# Changing a nanobody against a Rhizobium ProQ/FinO protein

The target is a ProQ/FinO domain-containing protein from Rhizobium sp. MHM7A: MRRSSLAWRRRMAKRLGQQDREAVLDFHKLLAKNHPQTFSDPASPVARLAPLKVGIHRDLCEKYPDVSKKTIRNFVNGYVYHPAYLRLTAVAQTNRIDLEGQVSGVVTEEQAQHSLALMEKHAAERKARQQSKSA

The starting nanobody, numbered sequentially along its chain: QVKLQESGGGLVQPGGSLRLSCASSVPISSLVVMGWYRQAPGKQRELVAGITSEGITGYADSVKGRFTISRDDAKNTVFLQMNSLTTEDTAVYYCNAVLLERGKLKRYWGQGTQVTVSS

The two are predicted to dock like this:
């Protein structure tokens, strides 16, 4: 788990500049403060609590009009693409939660299959990097 | 080459309970997902319950509140506790596991165990 978190942080750093990373981190801390039933502190190693409501990006934009849409998008993408989140969504019929921590939908079978496919893609990329370094 | 062995099926009256077990030939801590599917005659196989290596669970709507999936890593076994059974729960129940093996997703099935709910 710790090794996967380090590899994730390195990929996130490649995608975002320092100011963008800081904005996402600040937003995550704000969400953990304001919505503790849905988001845990970003410093927590076990940070993802449950699958999120479909369309939660729109809810966040409405609730936080003073936060740039770019920051919200970057946060949601980084959050839902993280390996720990994919594992939460790997089982169909797992409950999704809204900003108040209330059940709002489920992970469908198609969505669970998509999460498994992404986990497979990530594992294949990790294996390729390891083989390249060993050569 | 994960082998899955189900047990605990049988005949039970409506309102009764059964506990299904699925023993794995490999440590279940190494599997991405384990779960239970069922297939009644003439129907497609459907998800009943699933559990991840971290203990996250999902349940079909028809069984929520009545069925509980759990795992015992020391015994390499996943369980399905089935309470308040009805005749609509009659089916062959299959254990399923998903493993990432050398970067490839592999899905394994047990041979199934019959559950019959009949008055």
């Amino acid at each position: 788990m710790r090794r996967s978190s380090l590899a994730w942080r390195r990929r996130m750093a490649k995608r975002l500049g320092q100011q963008d990373r800081e904005a996402v981190l600040d937003f995550h801390k704000l969400l953990a403060k304001n919505h503790p039933q849905t988001f845990s502190d970003p410093a927590s190693p076990v940070a993802r609590l449950a699958p999120l409501k479909v369309g939660i990006h729109r809810d966040l934009c409405e609730k936080y009009p003073d936060v740039s849409k770019k920051t919200i998008r970057n946060f949601v993408n980084g959050y839902v693409y993280h390996p720990a989140y994919l594992r939460l969504t790997a089982v169909a019929q797992t409950n999704r939660i809204d900003l108040e921590g209330q059940v709002s939908g489920v992970v469908t079978e198609e969505q669970a299959q998509h999460s498994l496919a992404l986990m497979e893609k990530h594992a294949a990329e990790r294996k390729a990097r390891q083989q390249s370094k060993s050569a | 080459q994960v082998k899955l062995q189900e047990s605990g099926g049988g005949l039970v009256q409506p309102g009764g309970s059964l506990r299904l077990s699925c023993a794995s030939s490999v440590p279940i801590s190494s599997l991405v997902v384990m779960g239970w599917y069922r297939q009644a005659p003439g129907k497609q196989r459907e998800l009943v319950a699933g559990i991840t290596s971290e203990g996250i669970t999902g349940y079909a709507d028809s069984v929520k509140g009545r069925f509980t999936i759990s795992r015992d890593d020391a015994k390499n076994t996943v369980f399905l506790q089935m309470n308040s059974l009805t005749t609509e729960d009659t089916a062959v129940y299959y254990c399923n596991a998903v493993l990432l093996e050398r970067g490839k997703l592999k899905r394994y099935w047990g041979q199934g165990t019959q559950v019959t709910v009949s008055s």

Every structure and outcome here is a computed prediction, not a measurement.

1. Problem: Does V32D+E54Y+G58L+L100D compromise predicted binding relative to the template, our best design so far? Solution: Yes, severely, and no reliable pose emerges. In the template, binder V32 (CDR1) and L100 (CDR3) rest on target M119, while binder E54 (CDR2) forms a salt bridge with target R87. The aspartates put charge on a greasy patch and tyrosine cannot keep the salt bridge, though no single change can be blamed.

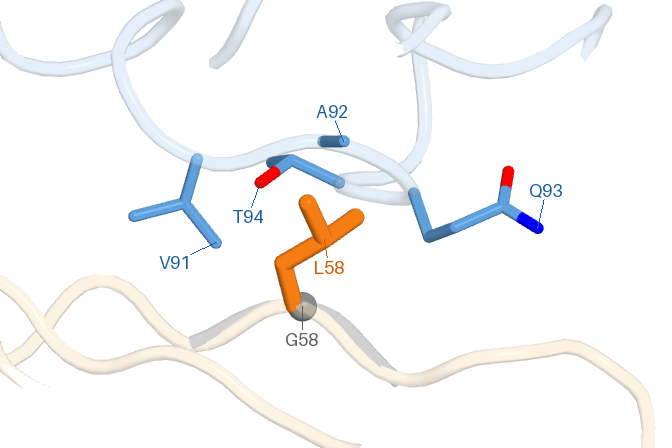
G58L overlaid on the earlier pose beside target V91 to T94, with the old side chain gray, the new one orange and target residues blue. Here and below, any dashes link polar atoms that lie close in one sampled model; the text follows the consensus of the predictions, so the two can differ.

2. Problem: True or false: T57S+L105R weakens predicted binding. Solution: True, sharply, leaving no dependable pose. Binder T57 and L105 make backbone hydrogen bonds to target T94 and E120, which either replacement could in principle keep. Leucine also covers target L116, a nonpolar surface that may suit arginine poorly.

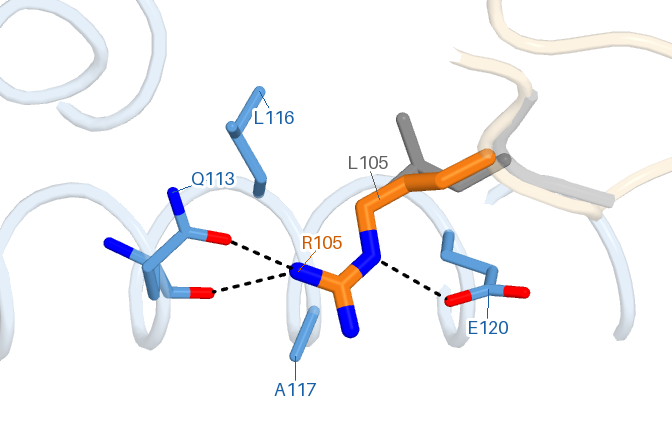
L105R beside target L116 and E120.

3. Problem: Does I51E+L105V disrupt the modelled association? Solution: No, it promotes it, and this becomes the template. Binder position 51 only grazes target V91, before and after. The smaller V105 keeps target L116 and the backbone bond to E120 but no longer packs against E120. Binder V98 now reaches target L116, while binder R102 loses its backbone bond to target K127. These trades do not clearly explain the gain.

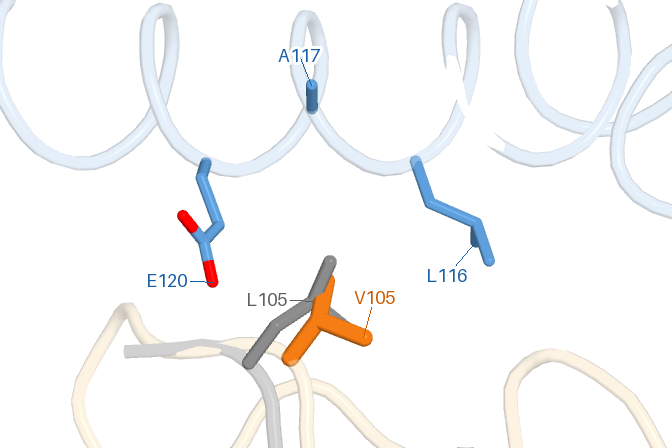
L105V beside target L116, A117 and E120.

4. Problem: Suppose we introduce T52N+I56Y+G103A. What happens to binding? Solution: It is predicted to improve, so all three changes carry forward. In CDR2, N52 stays against target V91 and adds a hydrogen bond to the backbone of target R87. Binder Y56 keeps target L88 and trades packing on T94 for a bond to the L49 backbone. In CDR3, the new methyl of A103 meets target A123. Any of these may outweigh binder V33 leaving target V91.

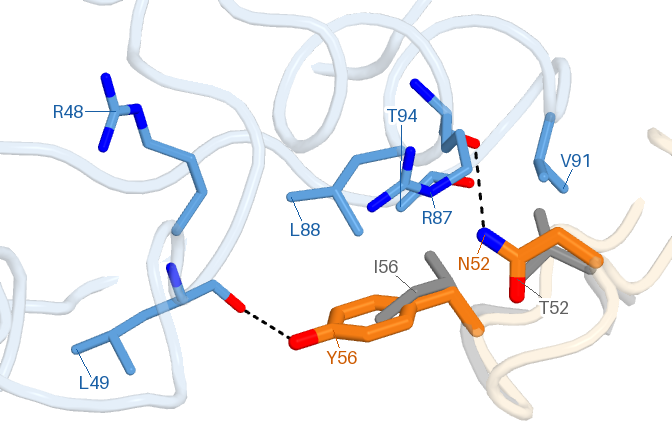
I56Y and T52N near target L49, R87, L88 and V91.

5. Problem: Is E101S+K106R predicted to be affinity-enhancing, affinity-reducing or affinity-neutral? Solution: Affinity-neutral, and the template stays. Neither CDR3 position holds a lasting contact with the target before or after, which probably explains the tolerance. Nearby, binder L100 shifts from target E120 to M119.

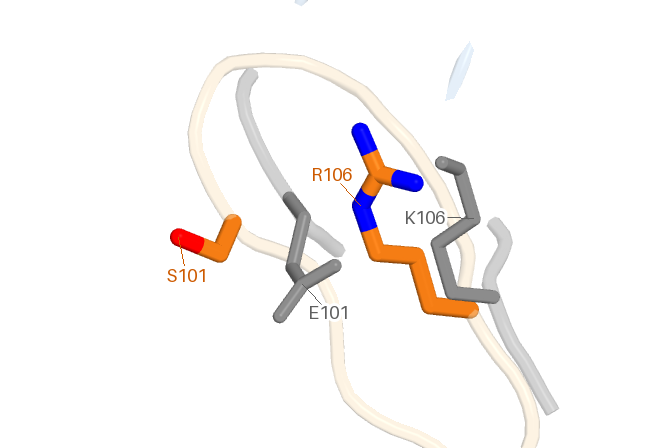
E101S and K106R, with no target residue close enough to draw.

6. Problem: After G58D+L100T, how does predicted binding compare with the template's? Solution: It is far worse, with no trustworthy pose. Binder G58 skims target V91 to T94, where there may be little room for any side chain. Threonine at binder position 100 is shorter and more polar than the leucine lying against the helix at target E120. Either change could be responsible.

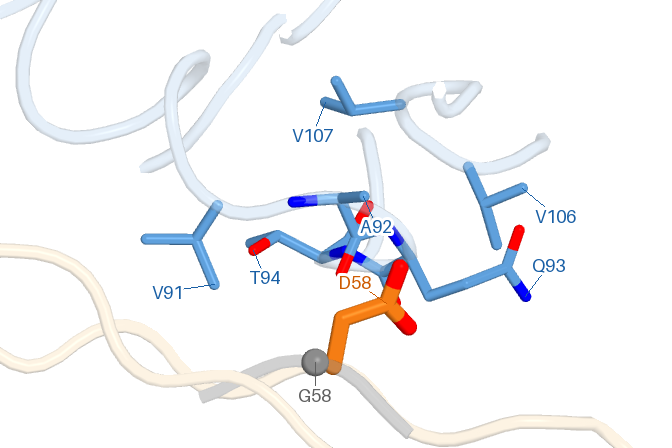
G58D overlaid on the earlier pose near target V91 to T94.

7. Problem: Does E51R+Y56F+T57R+G58R compromise predicted binding? Solution: Yes, heavily, and the model finds no convincing pose. Phenylalanine lacks the hydroxyl that binder Y56 can offer the backbone of target L49. The arginines bring bulk and positive charge to CDR2 positions that only brush the target around V91, so crowding is a plausible cause.

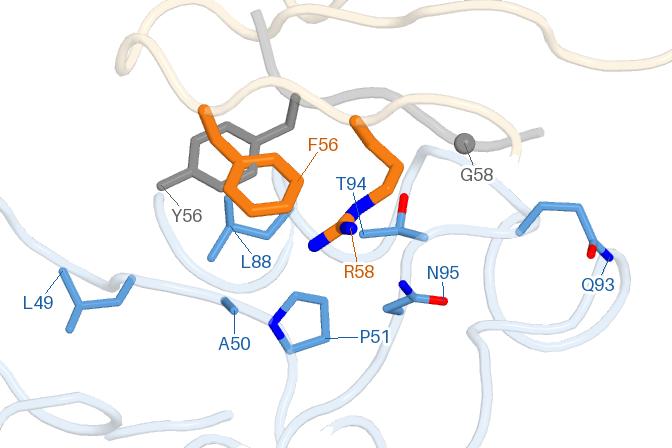
Y56F and G58R near target L49, L88, Q93 and T94.

8. Problem: True or false: V32G+Y59I+V98I+L100G weakens predicted binding. Solution: True, by a wide margin, and no firm pose remains. The glycines remove the binder side chains resting on target M119 and E120, probably leaving that helix poorly covered. The isoleucines may also disturb binder position 59's backbone bond to target Q93 and position 98's fit against target L116.

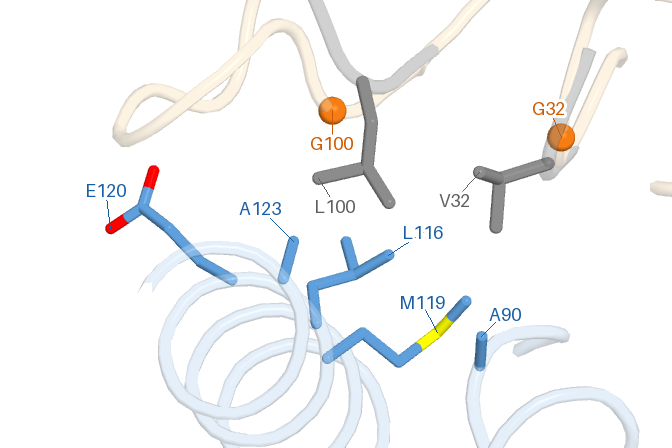
L100G and V32G overlaid on the earlier pose near target M119, E120 and A123.

9. Problem: Does A103D+V105F disrupt the modelled association? Solution: Yes, badly, with no credible pose. Binder A103 sits against target A123, and binder V105 against target L116 and E120. Aspartate puts a charge beside a methyl group and near acidic target E120, while phenylalanine may be too bulky for the valine's place.

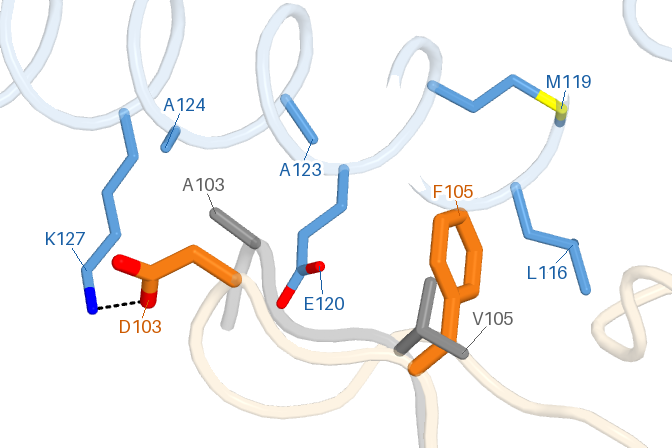
V105F and A103D beside target L116, E120 and A123.

10. Problem: Suppose we introduce S30R+E51I+S53T+Y56L. What happens to binding? Solution: It is expected to improve, giving a new template. Binder L56 gives up tyrosine's bond to target L49 but nestles against target L88, V91 and T94, a largely nonpolar pocket suited to leucine. Binder R30, I51 and T53 make no lasting contact, and binder L100 moves from target E120 to M119. Leucine is the most visible explanation, but it is not tested alone.

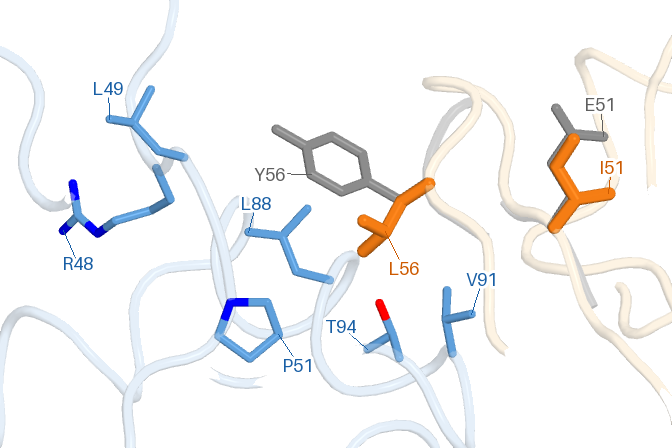
Y56L and E51I near target L88, V91 and T94.

11. Problem: Is V33P+L100M+V105A predicted to be affinity-enhancing, affinity-reducing or affinity-neutral? Solution: Strongly affinity-reducing. Binder A105 no longer reaches target L116, and binder M100 swaps target A123 for E120. Binder V32, L56 and T57 lose their holds on target M119, V91 and T94, respectively. New contacts, from binder P33 to target L116 and binder Y37 to target E109, apparently cannot compensate.

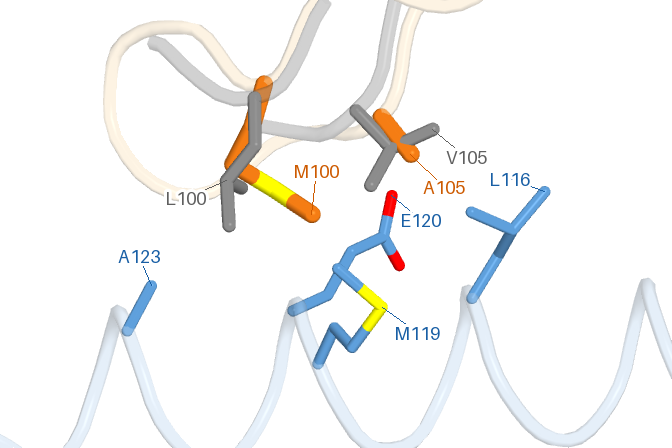
L100M and V105A beside target L116, M119, E120 and A123.

12. Problem: After E54Q+Y59H, how does predicted binding compare with the template's? Solution: It is comparable, so the template stands. Neutral Q54 drops the binder's salt bridge to target R87, binder H59 loses the backbone bond to target Q93, and binder L56 leaves target V91. The contacts do not explain the tolerance, but neither polar link appears essential.

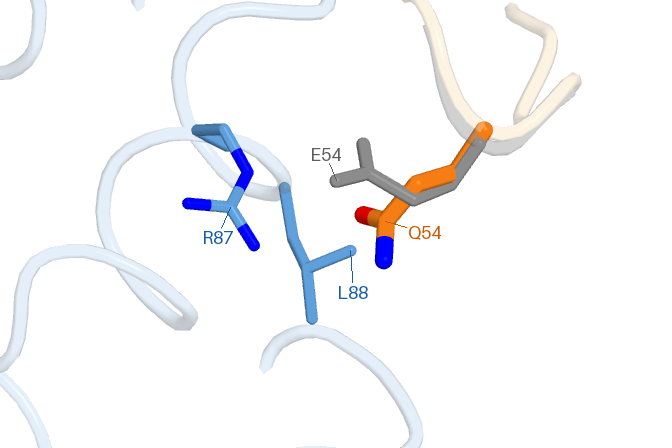
E54Q beside target R87 and L88.

13. Problem: Does V33I+L56I+V105L compromise predicted binding? Solution: No, it roughly matches the template, which we keep. Binder I56 holds target L88 but loses V91 and T94, while the longer I33 picks up target A90 and V91. Binder L105 makes the same contacts as valine. Binder V32 and V98 leave the target helix as binder L100 adds target E120, so gains and losses may cancel.

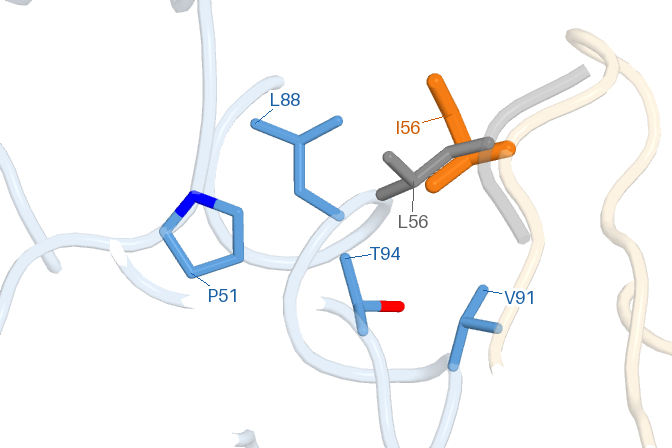
L56I near target L88, V91 and T94.

14. Problem: True or false: V32T+Y59F weakens predicted binding. Solution: False, it barely shifts, and the template is unchanged. Binder T32, valine's polar lookalike, only grazes target M119 and L116, at little apparent cost. Binder F59 keeps the backbone bond to target Q93, so tyrosine's hydroxyl seems dispensable.

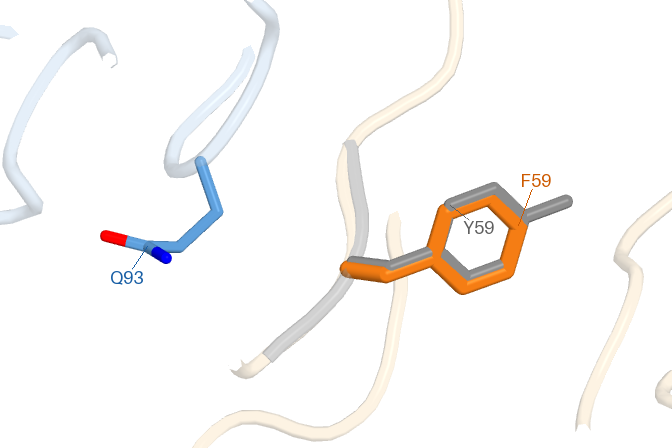
Y59F beside target Q93.

15. Problem: Does T57D+L100M+V105T+R107T disrupt the modelled association? Solution: Yes, greatly. Binder D57 loses the backbone bond to target T94, M100 again trades target A123 for E120, and T107 loses arginine's faint touch on the helix. Binder T105 adds a hydrogen bond to target E120 but abandons L116, while binder V32 and L56 leave target M119 and V91. The extra bond seemingly cannot repay these losses.

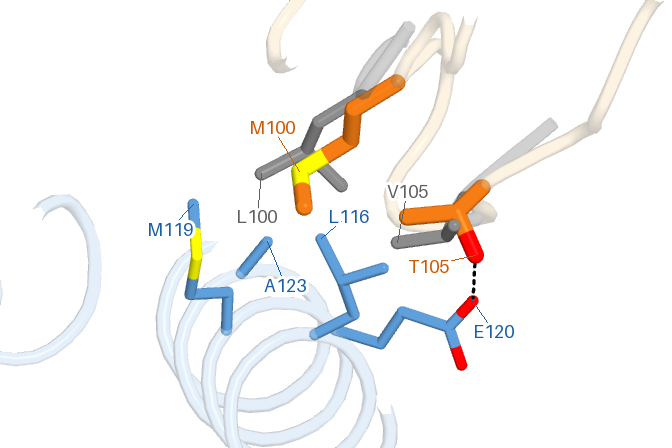
L100M and V105T beside target L116, M119, E120 and A123.

The best design comes from step 10. It carries S30R+T52N+S53T+I56L+G103A+L105V and is predicted to bind far better than the start, with a confidently modelled interface.

Its sequence: QVKLQESGGGLVQPGGSLRLSCASSVPISRLVVMGWYRQAPGKQRELVAGINTEGLTGYADSVKGRFTISRDDAKNTVFLQMNSLTTEDTAVYYCNAVLLERAKVKRYWGQGTQVTVSS

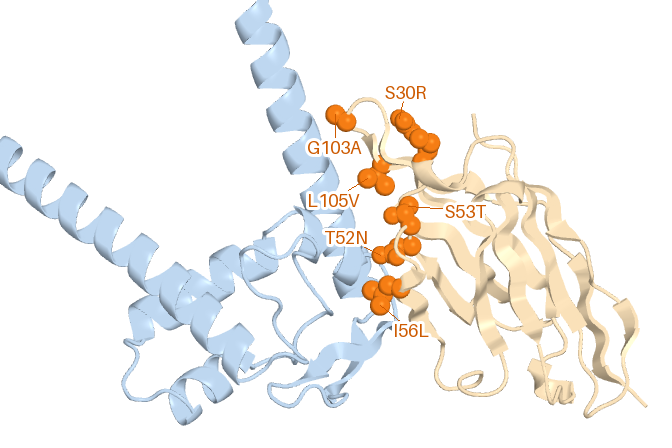
The final complex, with the target pale blue, the binder pale orange and side chains that differ from the start as orange spheres.

What does this target want? Along its helix from L116 to A124, the predictions favor nonpolar binder side chains of modest size: valine at 98, leucine at 100, alanine at 103, and valine or leucine at 105, whose backbone bonds to target E120. Binder position 32, beside target M119, accepts valine or threonine.

Around target R87 to T94, they favor a CDR2 with N52 bonding to the target backbone, leucine or isoleucine at 56, threonine at 57 and glycine at 58. Framework L47 adds packing on target A92, Q93 and E109. The binder's E54 salt bridge looks optional, and its positions 101 and 106 appear tolerant.

The predictions disfavor replacing binder T57, G58 or L100, or putting charge, an aromatic ring or a small or polar side chain at 105. Every such variant falls far behind, though always alongside other changes, so the blame on any one position remains an inference.